Mutating an antibody Fv against a halobacterial PIN domain protein

The target is a PIN domain-containing protein from Halobacteria: MSRYTADGVAMARYLIDRLPPAVDELFERAEQGIDVIEAPTVTVSEAIWTTVNKKEIAGVTVDTTPNAVLRGLVNDGPVQIAPADEQDLAVAGSLIDHYTLHDALLIANHRVRGTEAVITKDEAFASEATVWR

The starting Fv, numbered sequentially along each chain: VH: EVQLQESGPSLVKPSQTLSLTCSVTGDSKRKKQPSWIRKFPGNKLEYMGYINNKVGKGYHPSLKSRISITRDTSKNQHYLQLSSVTTEDTATYYCANDHMEYWGEGTLVTVSA VL: DIVLTQSPATLSVTPGDSVSLSCRASQSVDDDLHWYQQKSHESPRLLIKYADQSVSGIPSRFSGSGSGTDFTLSINSVETEDFGMYFCQQDRVYPFTFGGGTKLEIK

Computed backbone of the complex, before any changes:
């Protein structure tokens, strides 16, 4: 059983079926309970905000509500929320010279939770194990 | 094995709305990406669009102003509505599921005065 | 939109011949290229997915190769039931598109 940390872009892409094949397989495995996809509150909030406020993502129309997004990701979907705690904040603090606050919190959650990789399109995470393909 | 069947009128007048129903049966536990494709005279295939079970709908850009794809999961059906049809919309219409792995038998729709 | 150009438009062969059908994309679709067969009065049938992956229930004489922009469907020892239309289809970039088709007919 492998565990992964998802960023907001990955979760938005999941909701509209526009994930790369390898990432799509990870989400499908998580739907089946074979693997685990976690996300910190900050990236879940970002996914909600993005999908509600954009009318189109990657060529696909999105007209939805915050509750529908949360249900699709968490309640009826494969994402488990991994809330940040004091340890997360301490690790994020050590990263603020190299990353934005949002990215530092994401990386911190990944490290504190001990997940195998961050599911992200962003190549700026060169020091972390990442999955996007 | 999943089976799909299109139903609806075979003749539609110009300026009317074409409405088709796709009924899905079989033991697929996931009916991913309900979609519609059409085949014009001359063997040209066009992917018309999809609706997913989350929040996404994707429509062919040339049809975006005239197309609506919807579904009723309790009936295992999905629907196509194409408004303001012209003779250029004459085609065989197919429904599909599971990323076009499963196709219906197709239904010829003729748009004629 | 990604244009898929299939060649030849028509391929006339004798049963038992081995043939190759070409599909070229106007830009890279990586491996997101699929092949369909459509015989007269039938619905399209998926033959090959993701450029080269087999599909359950499809005879092993059908195989695919290629990536990026150039793809090939190969039929080893064509049988009489193989005559019909063959289409490639990409789902890498929206909108998804089909090629114009290759007609495989008896010589």
């Amino acid at each position: 059983m492998s565990r992964y940390t998802a960023d907001g872009v990955a979760m938005a892409r999941y909701l509209i079926d526009r994930l790369p094949p390898a990432v799509d397989e990870l989400f499908e495995r998580a739907e089946q309970g074979i693997d685990v996809i976690e996300a910190p509150t900050v990236t879940v909030s970002e996914a909600i905000w993005t999908t509600v406020n954009k009318k189109e993502i990657a060529g696909v129309t999105v007209d939805t509500t915050p509750n529908a997004v949360l249900r699709g990701l968490v309640n009826d979907g494969p994402v488990q929320i991994a809330p940040a705690d004091e340890q997360d904040l301490a690790v994020a603090g050590s990263l603020i010279d190299h990353y934005t606050l949002h990215d530092a919190l994401l990386i911190a959650n990944h490290r504190v939770r001990g997940t195998e990789a961050v599911i992200t399109k962003d190549e700026a995470f060169a020091s972390e194990a990442t999955v996007w393909r | 094995e999943v089976q799909l069947q299109e139903s609806g009128p075979s003749l539609v007048k110009p300026s009317q709305t074409l409405s088709l129903t796709c009924s899905v049966t079989g033991d697929s536990k996931r009916k991913k990406q309900p979609s519609w494709i059409r085949k014009f005279p001359g063997n040209k295939l066009e992917y018309m669009g999809y609706i997913n079970n989350k929040v996404g709908k994707g429509y062919h850009p040339s049809l975006k102003s005239r197309i609506s794809i919807t579904r009723d999961t309790s009936k295992n059906q999905h629907y196509l509505q194409l408004s303001s049809v012209t003779t250029e919309d004459t085609a065989t219409y197919y429904c599909a599921n599971d990323h076009m792995e499963y196709w219906g038998e197709g239904t010829l729709v003729t748009v004629s005065a | 939109d990604i244009v898929l150009t299939q060649s030849p438009a028509t391929l006339s062969v004798t049963p038992g011949d081995s043939v190759s059908l070409s599909c070229r994309a106007s830009q890279s679709v990586d491996d997101d290229l699929h092949w369909y067969q459509q015989k007269s009065h039938e619905s399209p049938r998926l033959l090959i997915k993701y450029a080269d992956q087999s599909v359950s229930g499809i005879p092993s004489r059908f195989s695919g190769s290629g990536s990026g922009t150039d793809f090939t469907l190969s039929i080893n020892s064509v049988e009489t039931e193989d005559f019909g239309m063959y289409f490639c289809q990409q789902d890498r970039v929206y909108p998804f598109t089909f090629g114009g088709g290759t007609k495989l007919e008896i010589k």

All structures and effects on binding are computed estimates, and none has been tested experimentally.

Imagine a mutant that differs from the starting sequence only by VH Lys54Pro and VL Arg92Leu. How would its affinity compare?

Prediction: Much lower, with no reliable binding pose. VH Lys54 packs against target Tyr14 and Leu15 and forms a salt bridge with Asp17, while the VL Arg92 backbone hydrogen-bonds to target Arg18. Proline may distort CDR-H2, but neither mutation is tested alone.

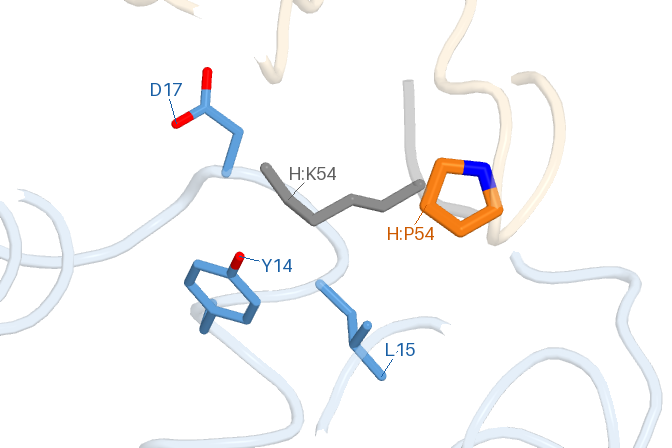
VH Lys54Pro near target Tyr14, Leu15 and Asp17, with the old side chain gray, the new one orange and target residues blue. In every panel, a dashed line is a polar contact in that particular model; only those that persist from model to model count as bonds in the text.

Does VH Asn52Ala raise binding?

Prediction: It does. Asparagine hydrogen-bonds to target Asp17 and the Leu15 backbone, whereas alanine rests against Ile16. The smaller side chain may let CDR-H2 settle differently: VH Tyr50 reaches target Arg18, the VH Asn53 backbone bonds to target Asp17, and VH Lys54 trades its salt bridge for a bond to the target Asp76 backbone. VL Arg92 loses its bond to target Arg18. This mutant becomes the parent sequence.

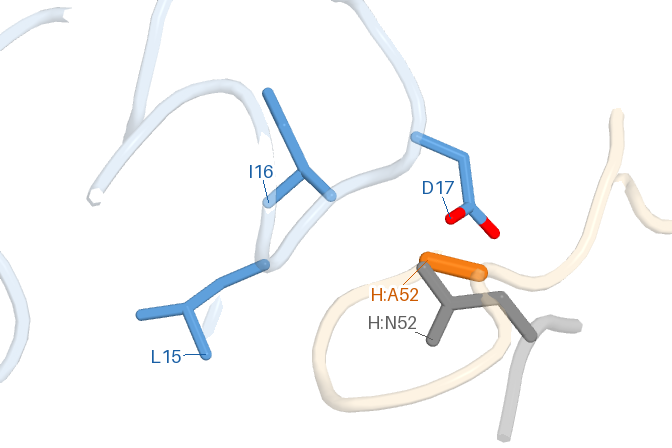
VH Asn52Ala near target Leu15, Ile16 and Asp17.

Would the Fv bind better or worse after VH Gly56Met and VL Asp30Gln?

Prediction: Far worse, with no convincing complex. VH Gly56 only grazes target Val60, Thr61 and Val62, and VL Asp30 hardly reaches target Arg133. The loop may need glycine's small size or flexibility, though either mutation could be responsible.

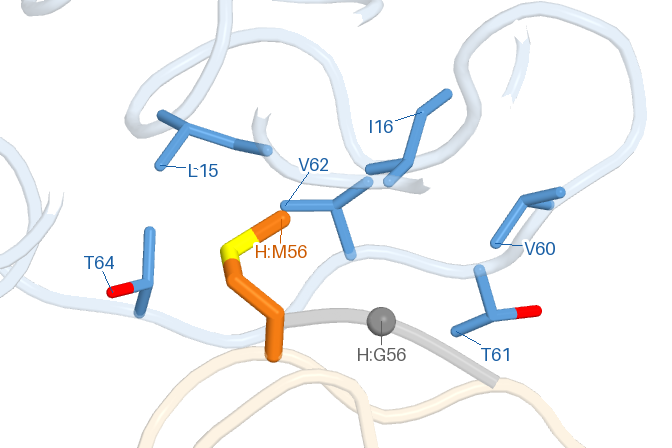
VH Gly56Met near target Val60, Thr61 and Val62.

Do VH Lys57Arg and VH Gly58Arg compromise binding?

Prediction: Yes, severely, and the Fv's placement becomes uncertain. VH Lys57 shares a backbone hydrogen bond with target Thr61, and VH Gly58 brushes target Val60. Two bulky arginines may crowd this close approach.

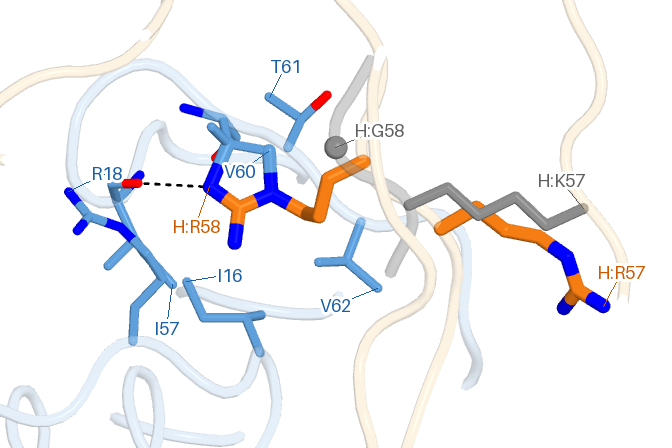
VH Lys57Arg and Gly58Arg near target Arg18, Val60 and Thr61.

Suppose the parent sequence changes only by VH Lys54Met. How would affinity compare?

Prediction: Much lower, with no dependable pose. Lysine lies against target Tyr14 and Leu15 and bonds to the Asp76 backbone. Methionine keeps a long, flexible chain without the charged tip, but there are no trustworthy new contacts to explain the drop.

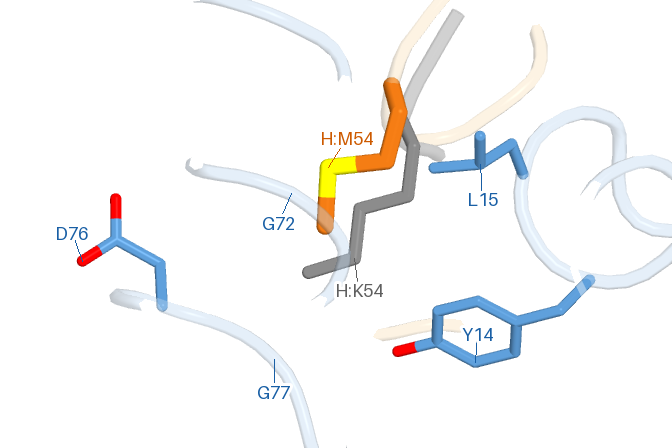
VH Lys54Met near target Tyr14, Leu15 and Asp76.

Do VH Ala52Tyr and VL Asp30Trp raise binding?

Prediction: They don't; they lower it sharply, leaving no clear binding mode. Tyrosine may be too large for the space where VH Ala52 meets target Ile16. Its effect cannot be separated from that of replacing VL Asp30, which only skims target Arg133.

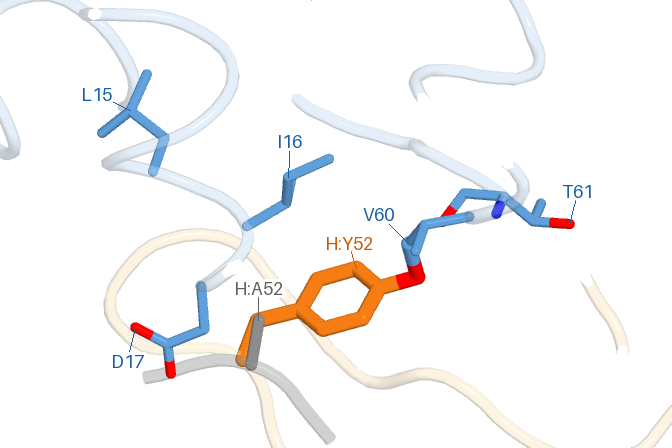
VH Ala52Tyr near target Leu15, Ile16 and Asp17.

Would binding be better or worse after VH Tyr50Leu and VH Ala52Thr?

Prediction: Much worse, with no settled pose. VH Tyr50 hydrogen-bonds to the target Ile16 backbone and packs against Arg18 and Val60. Leucine lacks both its ring and its hydroxyl, and threonine adds bulk where VH Ala52 touches target Ile16. Either could matter.

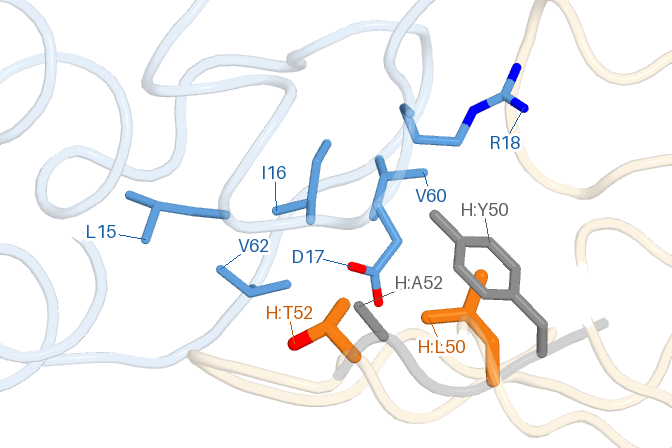
VH Tyr50Leu and Ala52Thr near target Ile16, Arg18 and Val60.

Does VH Lys54Ile compromise binding?

Prediction: No, binding stays about the same. Isoleucine keeps the packing against target Tyr14 and Leu15 and adds Gly72, but loses the bond to Asp76, and VH Val55 slips off target Val62. A charge here therefore seems dispensable. Branched isoleucine may compensate through a fit that methionine cannot achieve. The parent sequence keeps lysine.

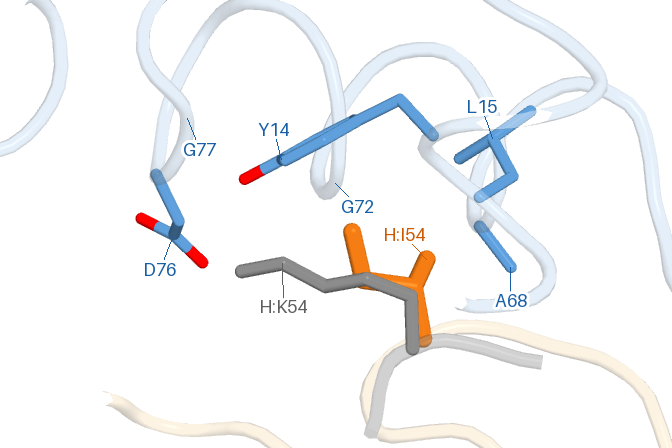
VH Lys54Ile near target Tyr14, Leu15 and Gly72.

Imagine a mutant carrying VH Tyr50Ala and VH Gly56Leu. How would its affinity compare with that of the parent sequence?

Prediction: Far lower, and the Fv cannot be placed reliably. Alanine is probably too short to replace tyrosine against target Ile16, Arg18 and Val60, while leucine adds bulk beside target Val60 to Val62. Each mutation's share is unknown.

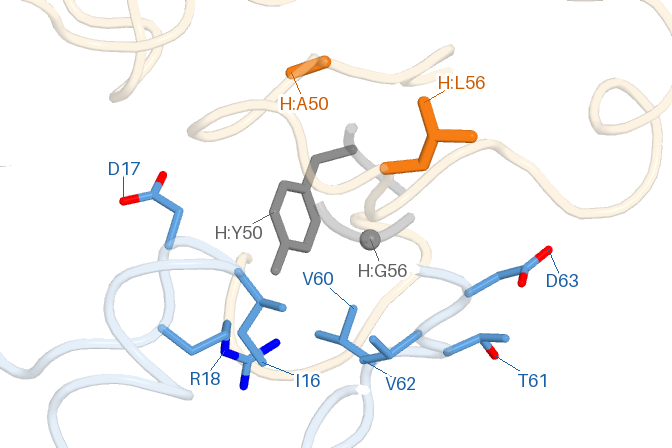
VH Tyr50Ala and Gly56Leu near target Ile16, Arg18, Val60 and Val62.

Does VH Val55Ile raise binding?

Prediction: It doesn't; binding is flat. Both residues make a backbone hydrogen bond with target Leu15 and nestle against Leu15, Val62 and Thr64. This largely nonpolar patch seems to accept the extra carbon without rewarding it, and valine stays.

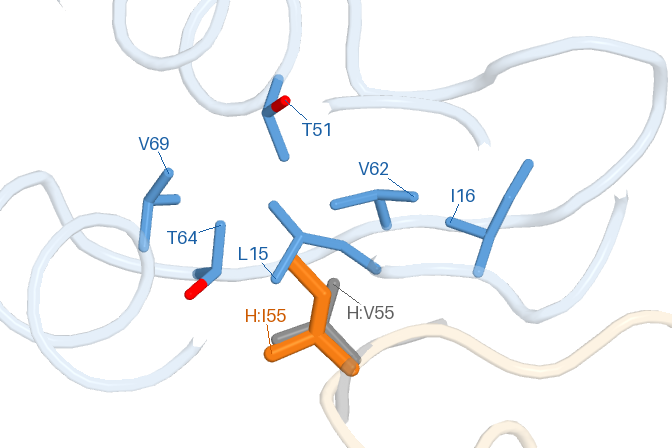
VH Val55Ile near target Leu15, Val62 and Thr64.

Would the Fv bind better or worse after VL Tyr50Asp?

Prediction: Worse. Tyrosine lies against target Pro21, which aspartate scarcely reaches. A short, charged group is probably a poor substitute for an aromatic face against proline, even though VH Arg30 gains contact with target Glu28.

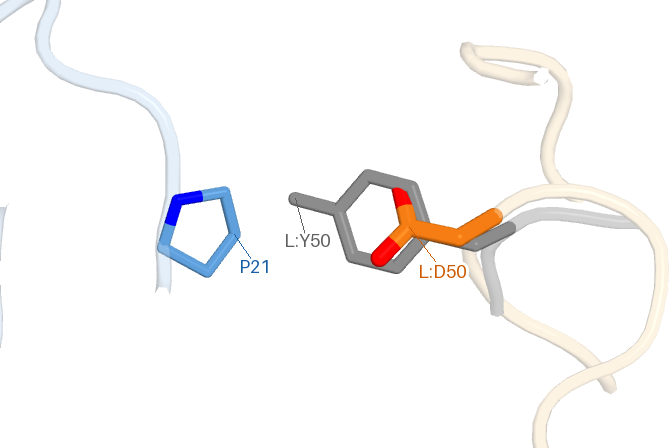
VL Tyr50Asp near target Pro21.

Does VH Arg30Lys compromise binding?

Prediction: Yes, it weakens it. Arginine forms a salt bridge with target Asp24, whereas lysine only brushes Glu28. VL Tyr50 picks up target Arg133, apparently without making up the loss. Since the charge is unchanged, arginine's reach and broad guanidinium group probably matter.

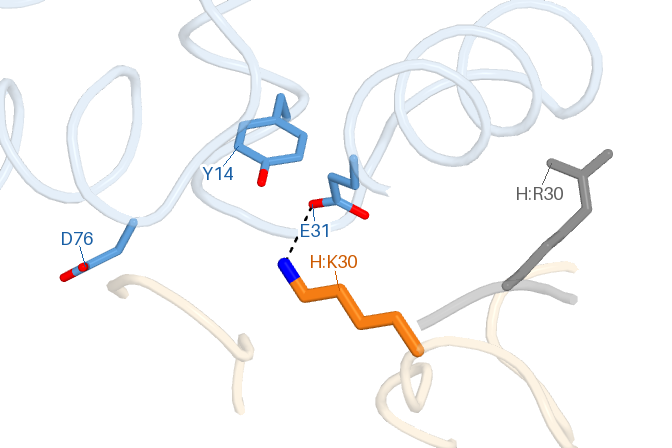
VH Arg30Lys, with the old binder laid onto the new pose, alongside target Tyr14, Glu31 and Asp76.

Picture the parent sequence with VH Val55Lys. How would its affinity compare?

Prediction: Much lower, with no credible pose. Valine sits against target Leu15, Val62 and Thr64. As isoleucine is tolerated, the likely problem is placing a long, charged side chain on a mostly hydrophobic surface.

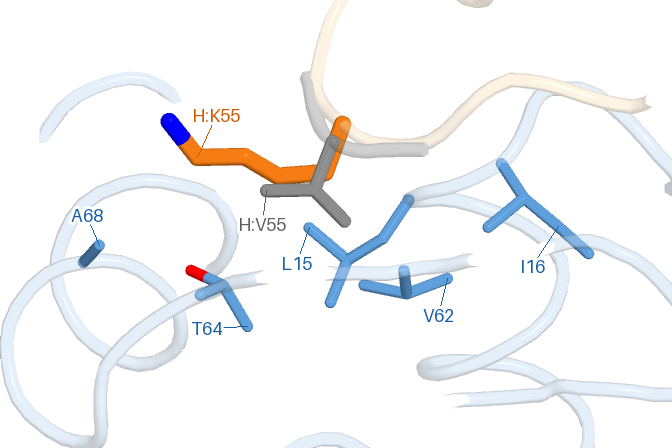
VH Val55Lys near target Leu15, Val62 and Thr64.

Does VL Asp32Tyr raise binding?

Prediction: It does. Aspartate has no lasting contact with the target, while tyrosine packs against target Pro21, again suggesting that this proline suits aromatic partners. VH Val55 loses touch with target Val62. The mutation joins VH Asn52Ala in the parent sequence.

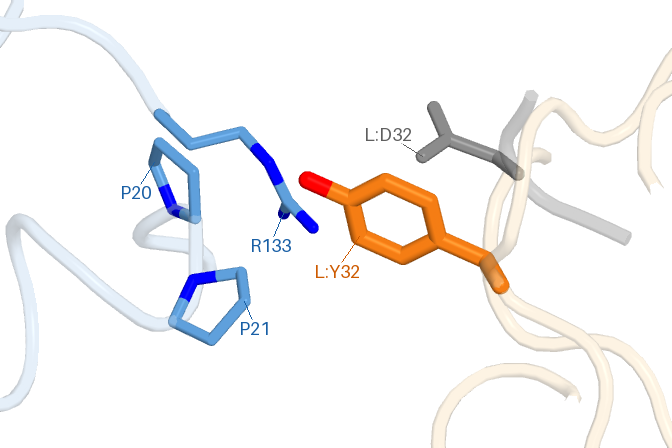
VL Asp32Tyr near target Pro20, Pro21 and Arg133.

Would binding be better or worse after VH Lys57Ile and VH Gly58Ala?

Prediction: Better. VH Ile57 preserves the backbone bond with target Thr61, and VH Ala58 packs against target Val60, which glycine only grazes. VH Lys32 also gains packing against target Asp24. Alanine's methyl may fill a small gap, but neither mutation can be credited alone. Both enter the parent sequence.

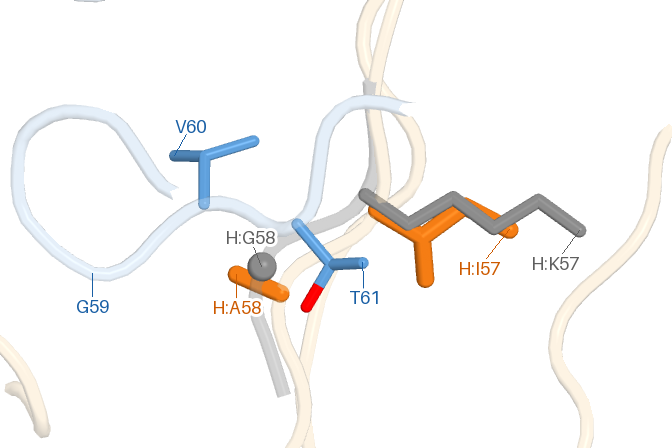
VH Lys57Ile and Gly58Ala near target Gly59, Val60 and Thr61.

Does VH Ala52Asn, which restores the starting residue, compromise binding?

Prediction: Yes, greatly. Asparagine gives up alanine's packing against target Ile16 to bond with the Leu15 backbone and touch Asp17. VH Gln33 exchanges two backbone-mediated bonds with target Asp17 for another hydrogen bond to it, VH Lys32 loses its packing against target Asp24, and the VL Asp91 backbone gains a bond to target Arg18. The larger, polar residue seems to disturb its neighbors' fit, and alanine stays.

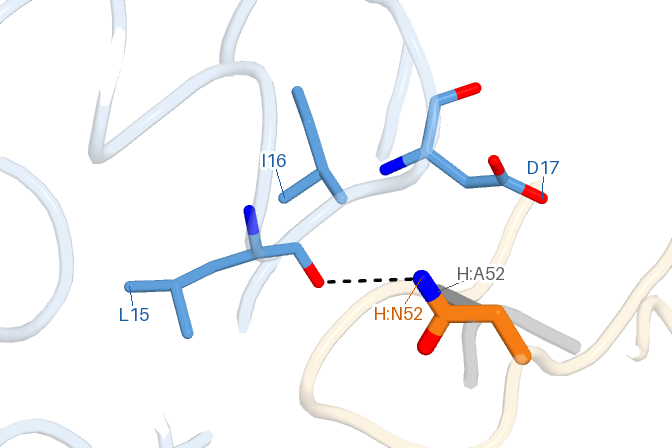
VH Ala52Asn near target Leu15, Ile16 and Asp17.

The best design carries VH Asn52Ala, Lys57Ile and Gly58Ala with VL Asp32Tyr, and is predicted to bind far better than the start: VH: EVQLQESGPSLVKPSQTLSLTCSVTGDSKRKKQPSWIRKFPGNKLEYMGYIANKVGIAYHPSLKSRISITRDTSKNQHYLQLSSVTTEDTATYYCANDHMEYWGEGTLVTVSA VL: DIVLTQSPATLSVTPGDSVSLSCRASQSVDDYLHWYQQKSHESPRLLIKYADQSVSGIPSRFSGSGSGTDFTLSINSVETEDFGMYFCQQDRVYPFTFGGGTKLEIK

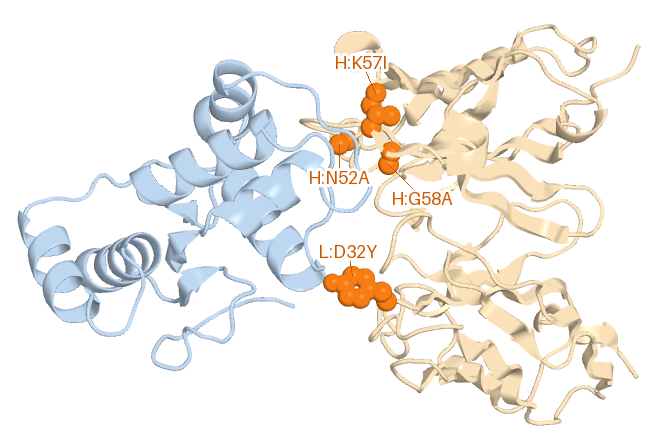
The final complex, with the target pale blue, the binder pale orange and the side chains that differ from the start as orange spheres.

What does this target want from a binder?

The predictions favor a CDR-H2 fitted closely against target Tyr14 to Asp17 and Val60 to Thr64, held by backbone hydrogen bonds from VH positions 53, 55 and 57. In VH, they favor alanine at 52, lysine or isoleucine at 54, valine or isoleucine at 55, and Ile57 paired with Ala58. VH Tyr50 and Gly56 seem worth keeping, though they change only in double mutants.

Around this core, the modeled interface has VH Gln33 bonding to target Asp17, and VH Arg30 and Lys32 forming salt bridges with target Glu28 and Asp24, respectively. Tyrosines are favored at VL 50 and 32, near target Pro21, although only VL Tyr50 clearly retains that contact in the final model.

The predictions argue against lysine at VH 30 or 55, asparagine at VH 52, methionine at VH 54 and aspartate at VL 50. Less certainly, they also disfavor proline at VH 54 and bulky residues at VH 52, 56 and 58.